A valine lay midway along one strand of this site on dodecin, a greasy side chain amid a largely polar surface. Serines, threonine, asparagines and charged residues filled much of the surrounding strands, and a helix rich in charges ran alongside. The target came from the Terrabacteria group, and the binder was an antibody Fv.

Target sequence: MHVKVIELVGSSSSNWKDAVQAAVTEASKEIPNISGVEVLNLTANVKNGKITEFKANVKIAYTDHPADI

Starting design: VH: EVQLVESGAEVKKPGASVKVSCKASGYIFRLSAMHWVRQAPGQRLEWMGWINNRSGSTKYSQKFQDRVTITRDTSASTAYMELSSLRSEDTAIYYCAREQLIYSVSGSPYFAGRLDYWGQGTLVTVSS VL: QSALTQPASVSGSPGQSITISCTGTSSDIGGYNSVSWFQQHPGKAPKLMLYDVSNRASGVSSRFSGSKSGNTASLTISGLQAEDEADYYCSSLTDDGKLVFGGGTKLTVL

The two are predicted to dock like this:
Amino acid sequence: MHVKVIELVGSSSSNWKDAVQAAVTEASKEIPNISGVEVLNLTANVKNGKITEFKANVKIAYTDHPADI
Amino acid sequence: EVQLVESGAEVKKPGASVKVSCKASGYIFRLSAMHWVRQAPGQRLEWMGWINNRSGSTKYSQKFQDRVTITRDTSASTAYMELSSLRSEDTAIYYCAREQLIYSVSGSPYFAGRLDYWGQGTLVTVSS
Amino acid sequence: QSALTQPASVSGSPGQSITISCTGTSSDIGGYNSVSWFQQHPGKAPKLMLYDVSNRASGVSSRFSGSKSGNTASLTISGLQAEDEADYYCSSLTDDGKLVFGGGTKLTVL
């Protein structure tokens, strides 16, 4: 069993947890055996003193021996 | 290890078309976008457009939108850029460059200009 | 449509710090934190140095730093070295979902 990683970016208008979830959700469409996520950084766009977009740059861990689907 | 390998140099006559390929390896192609950027000799970088490798959705620079077509073959992990009605001023090096898409809970994925890996460039020469 | 504005050239001596500016509008640099910087040596493909204004790409020296104020982004190179001599390009996302590059800056190390 080998653990591999890929880097993705997620975003949300609401919070950083949802930004992370967006990246994991999208990766799961291509990768069946996701085992974890590491948050590399969190950023946000700001306009007129308000946060308008939360962004999370993440590493997603998975195995290359997928279970039966 | 991420690699982008472009097709070889091309010599074309005015009015012809060229199709440059960019084969990707070392990452999950369908989770990314491919940008195309050209550089005429001694000139600045020019963004031509991009493709979402999963959906096939594209966006083009206004300058090129009438002549450029960007496509991909996900089974071959390869992106293509075709430029038609070539002119001498289209003589340039054409680069592919990868970006991992930004995925949103409620919206379409988008890009932010993090072009982290580039092909070696394809010289296209247009001469009569 | 319009390229971002960069100075045509900048020079410095080894060990000094230099700054390269990149000026756009509220429709690109002013409106987004999606500024990238690329280094290009002669005959080579561009290399990503910075993204999202101030984040260093993998393997890029801490001598490279980035910032933004209003419609102007800046790349600062401290401890200038001979191998820093290259062309430097900025880029930004635009309101219409496209990308625009600056005109490029030739850095000479004297």

HC and LC mark the antibody's heavy and light chains, numbered sequentially along each rather than by an antibody scheme. All structures and changes in binding described here were computed, not measured. Each mutant was built on, and compared with, the best design so far.

## Mutant 1: CDR-H1, H3 and L2

HC L31Y, HC R114N and LC D52W were together predicted to be damaging. Neither the starting design nor this mutant could be placed reliably on the target, so contacts offered no explanation. The starting design was retained.

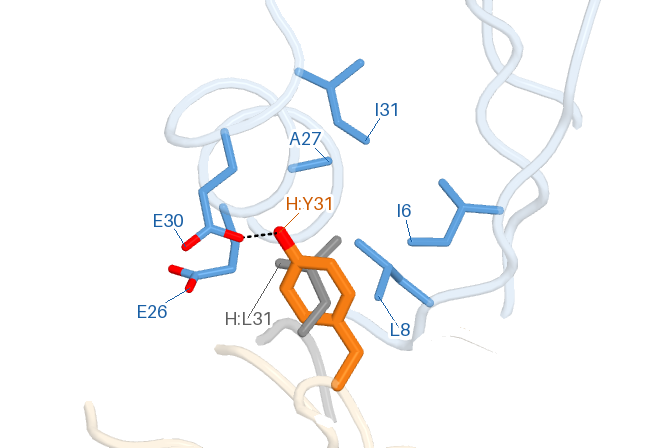
HC L31Y near target L8, E26 and E30, with the old side chain gray, the new one orange and target residues blue. Dashes in these pictures mark polar contacts in a single prediction; some don't hold up in repeat predictions, and the text doesn't count them.

## Mutant 2: HC 103 and 105

HC Y103W with V105D was expected to enhance affinity, and both were kept. A credible complex now emerged. HC W103 made backbone hydrogen bonds with target V9 and S11 and rested against target E26. HC D105 continued the backbone pairing at target S11 and hydrogen-bonded to target S12, despite the like charge of target D18 nearby. CDR-H3 thus ran alongside a target strand, much as an extra strand would.

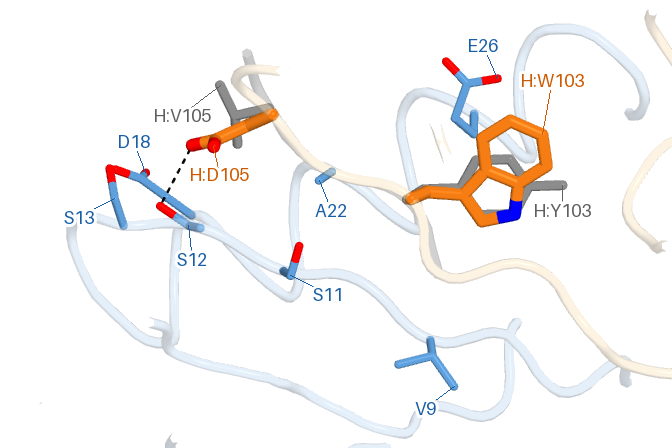
HC Y103W and V105D beside target V9, S11, S12 and E26.

## Mutant 3: HC 104 and 105

The pair HC S104E and D105G was predicted to be damaging and was dropped. HC S104 had only grazed target S11 and A22, whereas HC D105 had held target S11 and S12. Afterwards the binding mode was uncertain. Glycine may have loosened the loop, or glutamate may have been repelled by the acidic helix.

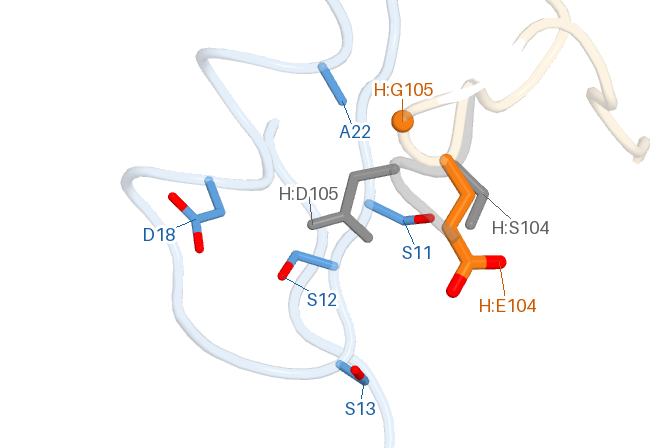
HC D105G and S104E near target S11, S12, D18 and A22.

## Mutant 4: CDR-H3 and L2

Combining HC A112N with LC N55I was predicted to be advantageous, and both went forward. HC N112 just reached target K55, where alanine had made no lasting contact. LC I55 packed against target T43, which asparagine had only brushed, plausibly because a hydrocarbon suits threonine's methyl group. HC I28 lost its contact with target E30.

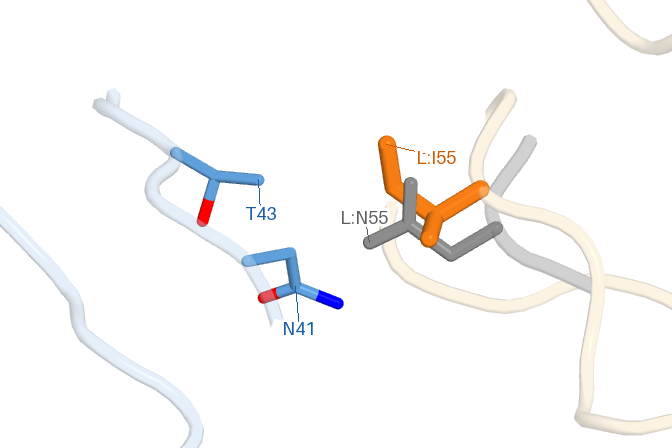
LC N55I beside target N41 and T43.

## Mutant 5: CDR-H3, L1 and L3

HC I102V, LC N33T and LC L93A were expected to enhance affinity and were adopted together. LC T33 packed on target N45 and hydrogen-bonded to it and to target K55, replacing glancing contacts with target N45 and V46. HC V102 still lay against target V9, and LC 93 stayed off the interface. HC L31 and R54 also gained contacts on the helix, so the credit could not be assigned to one mutation.

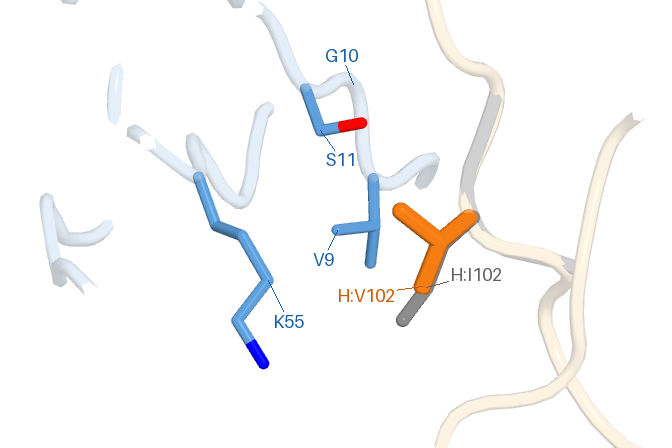
HC I102V beside target V9, S11 and K55.

## Mutant 6: CDR-H3 and L2

A strongly damaging effect was predicted for HC L101Y with LC D52E, and neither was kept. HC L101 had scarcely touched target V9, while LC D52 had formed a salt bridge with target K55. The mutant had no dependable placement. Glutamate preserved the charge, so its extra length or the tyrosine's bulk may have been responsible.

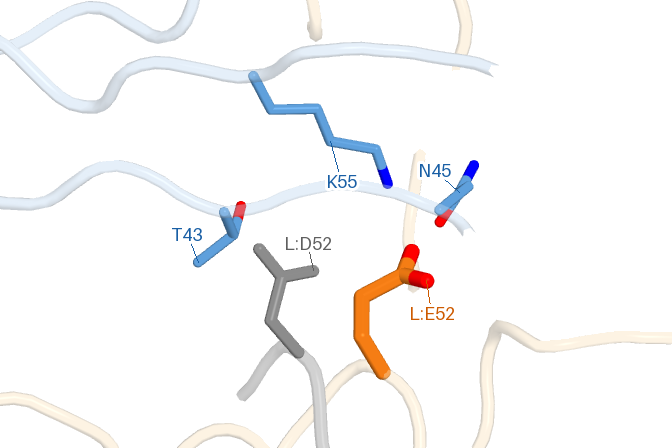
LC D52E near target T43, N45 and K55.

## Mutant 7: CDR-H3 and L1

HC Y110R and the reversion LC T33N were expected to reduce affinity and were discarded. HC Y110 had packed on and hydrogen-bonded to target E53. Arginine made a salt bridge there but brought positive charge close to target K55, perhaps cancelling the benefit. LC N33 still held target N45 but lacked threonine's bond to target K55, and the helix contacts gained in mutant 5 disappeared.

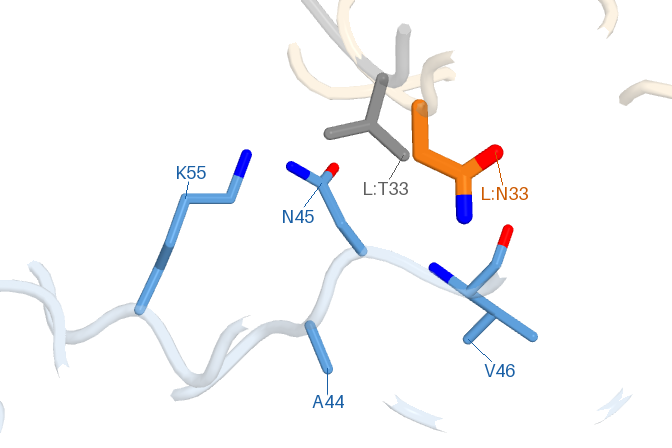
LC T33N beside target N45, V46 and K55.

## Mutant 8: HC 100 and 101

With HC Q100E and L101A, affinity was expected to fall sharply, so both were rejected. HC Q100 had hydrogen-bonded to the backbone of target E7. Glutamate lost that bond and set one acid against another, a likely source of repulsion. HC A101 skimmed target V9 as leucine had, and HC L31 and R54 again lost helix contacts.

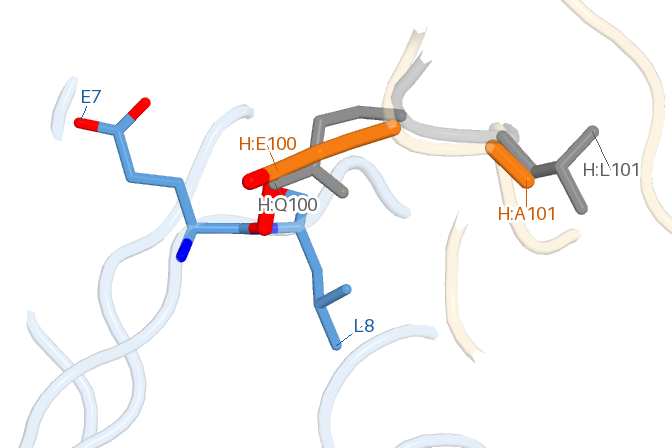
HC Q100E and L101A beside target E7 and L8.

## Mutant 9: CDR-H1 and H3

HC L31W, S104D and D105N were predicted to be highly damaging and were set aside. HC L31 had nestled against target L8, E26, A27 and E30, and HC D105 had held target S11 and S12. No reliable complex remained. Crowding by tryptophan was one possibility, and shifting the loop's negative charge was another.

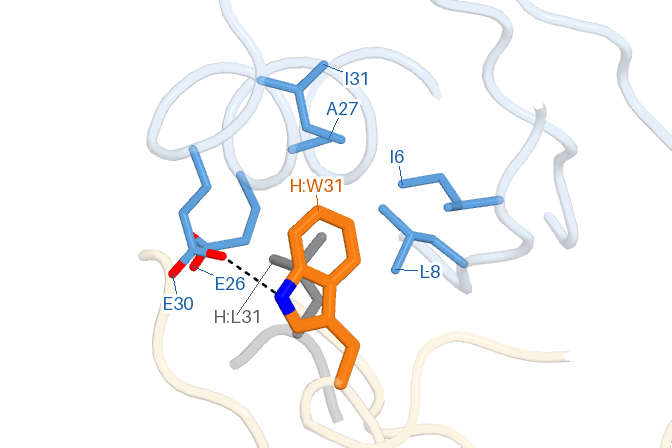
HC L31W near target L8, E26, A27 and E30.

## Mutant 10: HC 102 and 105

Pairing HC V102L with D105N was expected to reduce affinity greatly, and the best design so far stood. The packing on target V9 and the bonds to target S11 and S12 gave way to an uncertain pose. Valine and isoleucine branch next to the backbone and favor strands, so leucine may have suited this stretch less, although the asparagine could equally have been the cause.

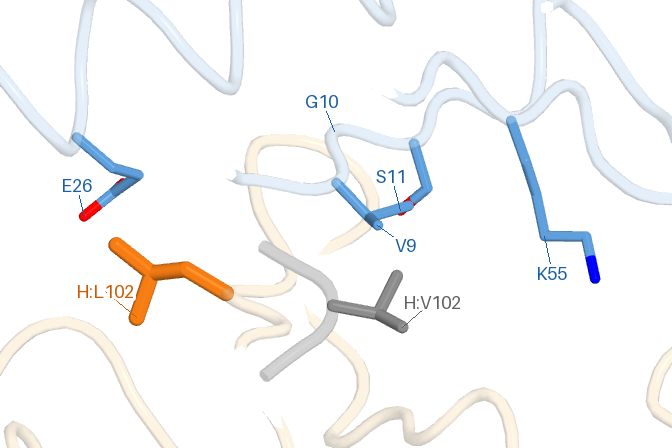
HC V102L near target V9, S11 and K55.

## Mutant 11: HC 103 and 114

HC W103K plus R114L was predicted to be severely damaging and went no further. Lysine gave up tryptophan's packing on target L8 and E26 and its backbone bonds to target V9 and S11. Leucine could not replace arginine's salt bridge with target E7 or its hydrogen bond to target N57. HC V102 took over backbone bonding to target V9, while HC D105 and Y110 each lost a bond, suggesting that the loop had slipped.

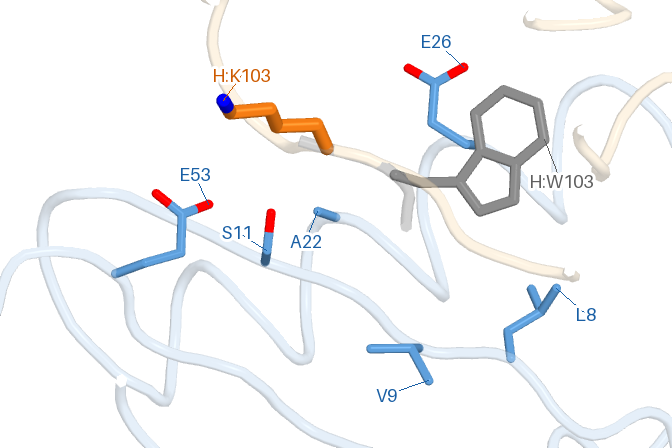
HC W103K near target L8, V9, S11 and E26.

## Mutant 12: HC 31 and 100

A large loss of affinity was expected from HC L31G with Q100V, which were not retained. Glycine removed the side chain that had packed on target L8 and the helix, and valine lacked the amide with which glutamine could bond to the backbone of target E7. The complex could no longer be modelled with confidence.

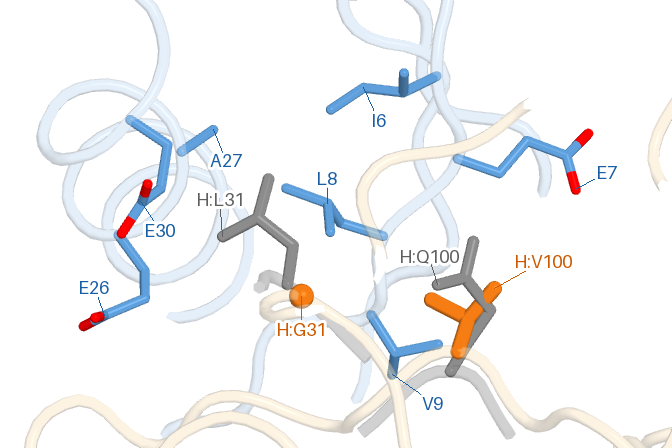
HC L31G and Q100V near target E7, L8, E26 and E30.

## Mutant 13: HC 99

HC E99D alone was predicted to be advantageous and was carried forward. Neither acid steadily touched the target, so the effect was presumably indirect, through the base of CDR-H3. HC Q100 gained packing on target V9, LC T33 a backbone hydrogen bond to target N45, and LC S34 a hydrogen bond to target K55. HC R30 and L31 gave up some packing, mostly on the helix.

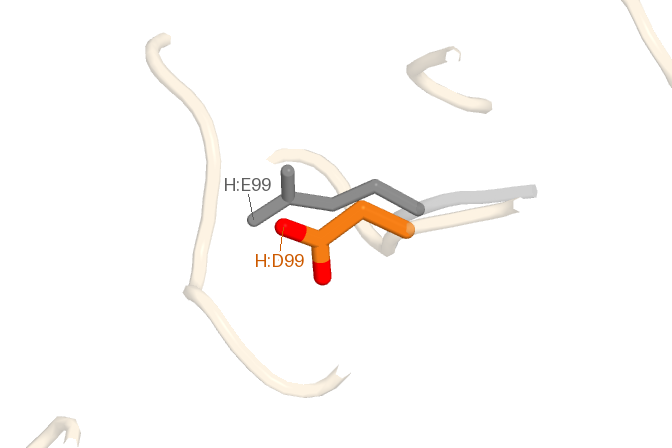
HC E99D, with no target residue close enough to be drawn.

## Mutant 14: HC 28 and 101

HC I28L and L101F were expected to reduce affinity and were left behind. HC I28 had touched target I6 and I31, but leucine reached only the latter. HC F101 hardly met target V9, so its ring added little. HC W103 gained contact with target L8, while HC Q100 lost its packing on target V9.

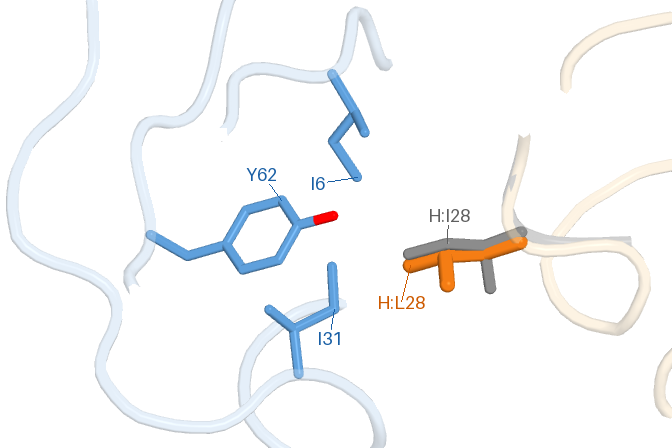
HC I28L near target I6, I31 and Y62.

## Mutant 15: CDR-H1 and H3

Together, HC L31G, W103Y and G107S were predicted to be advantageous and became the best design so far. The restored HC Y103 kept the backbone pairing and packed on both target L8 and E26. HC G31 gave up leucine's contacts with target E30 and I31, and HC 107 stayed clear of the target. Target K55 picked up packing from HC V102 and a salt bridge from LC D52. HC L31G had also been in mutant 12, suggesting that Q100V or the different background explained that loss.

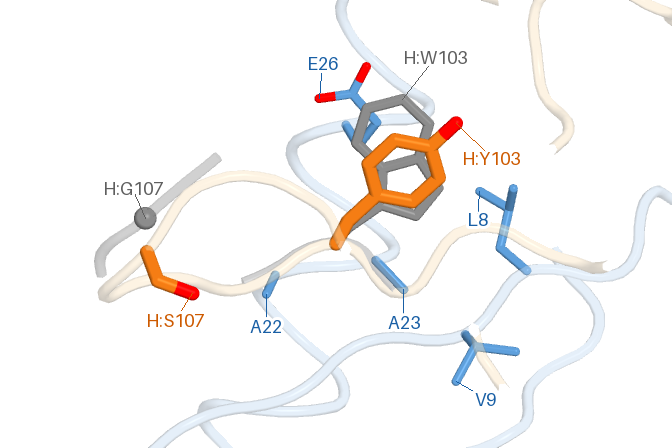
HC W103Y and G107S near target L8, V9 and E26.

## Mutant 16: CDR-H3 and L3

For HC Y103H with LC D95K, the prediction was strongly damaging, and both were dropped. The smaller histidine kept the backbone bonds and the contact with target E26 but no longer packed on target L8. Reversing the charge at LC 95 removed a salt bridge with target K47. LC Y32 and T33 also lost packing, on target K47 and T43 respectively.

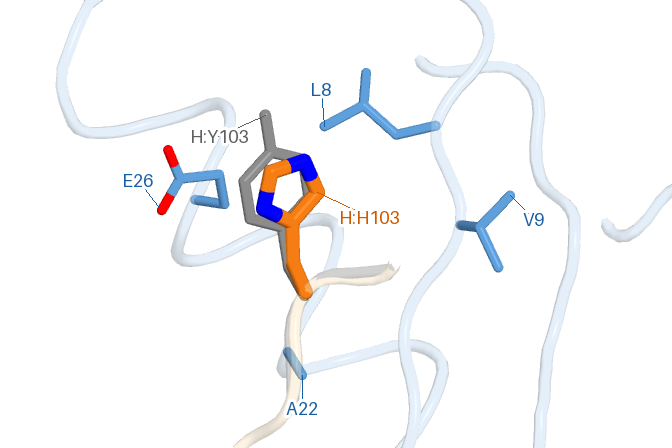
HC Y103H beside target L8, V9 and E26.

## Mutant 17: CDR-H1, H3 and L2

HC R30S, HC D105N and LC D52S were expected to reduce affinity and were not adopted. The serines abolished salt bridges from HC 30 to target E30 and from LC 52 to target K55. HC N105 lost aspartate's bonds to target S11 and S12, only brushing target S11 and A22. Any relief from repulsion by target D18 apparently did not compensate.

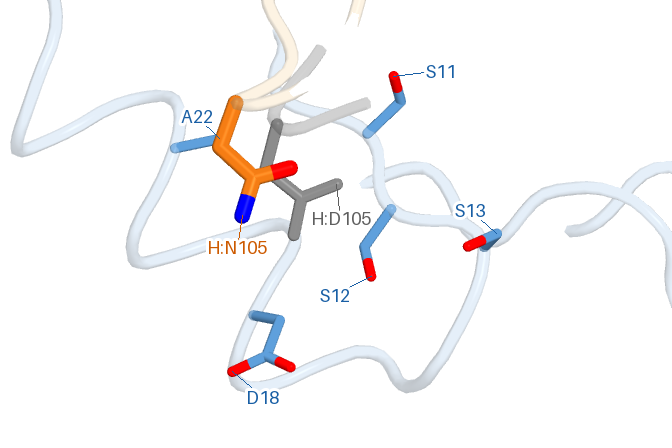
HC D105N near target S11, S12, D18 and A22.

## The final design

Mutant 15 was the best overall, with a confidently modelled interface and far better predicted binding than the start. It carried HC L31G, E99D, I102V, V105D, G107S and A112N, with LC N33T, N55I and L93A.

Final design: VH: EVQLVESGAEVKKPGASVKVSCKASGYIFRGSAMHWVRQAPGQRLEWMGWINNRSGSTKYSQKFQDRVTITRDTSASTAYMELSSLRSEDTAIYYCARDQLVYSDSSSPYFNGRLDYWGQGTLVTVSS VL: QSALTQPASVSGSPGQSITISCTGTSSDIGGYTSVSWFQQHPGKAPKLMLYDVSIRASGVSSRFSGSKSGNTASLTISGLQAEDEADYYCSSATDDGKLVFGGGTKLTVL

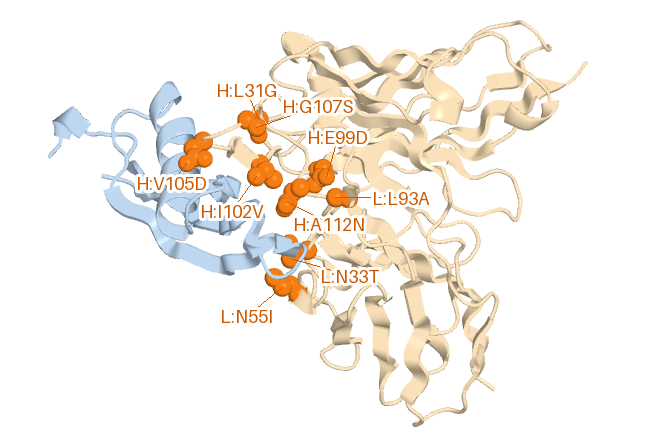
The final complex, with the target pale blue, the binder pale orange and side chains that differ from the start as orange spheres.

## What the predictions favored

The predictions favored a CDR-H3 whose backbone paired with target V9 and S11. It needed a branched hydrophobic residue such as valine at HC 102, tyrosine or tryptophan at HC 103 against target L8 and E26, and aspartate at HC 105 bonding to target S12. The shorter acid was preferred at HC 99, away from the interface.

Around this core, complementary charges were favored: HC R30, R54 and R114 opposite target E30, E26 and E7, and LC D52 and D95 opposite target K55 and K47. Neutral polar groups suited the strands, with HC Y110 bonding to target S11 and E53, HC N112 and LC S34 to target K55, and LC T33 to target N45. HC Q100 packed on target V9, and LC I55 on target N41.

The changes to avoid were an acid facing target E7, positive charge near target K55 or K47, a smaller or nonaromatic residue at HC 103, and loss of the aspartate at HC 105. Most were tested only alongside other mutations, so their individual costs remained inferences.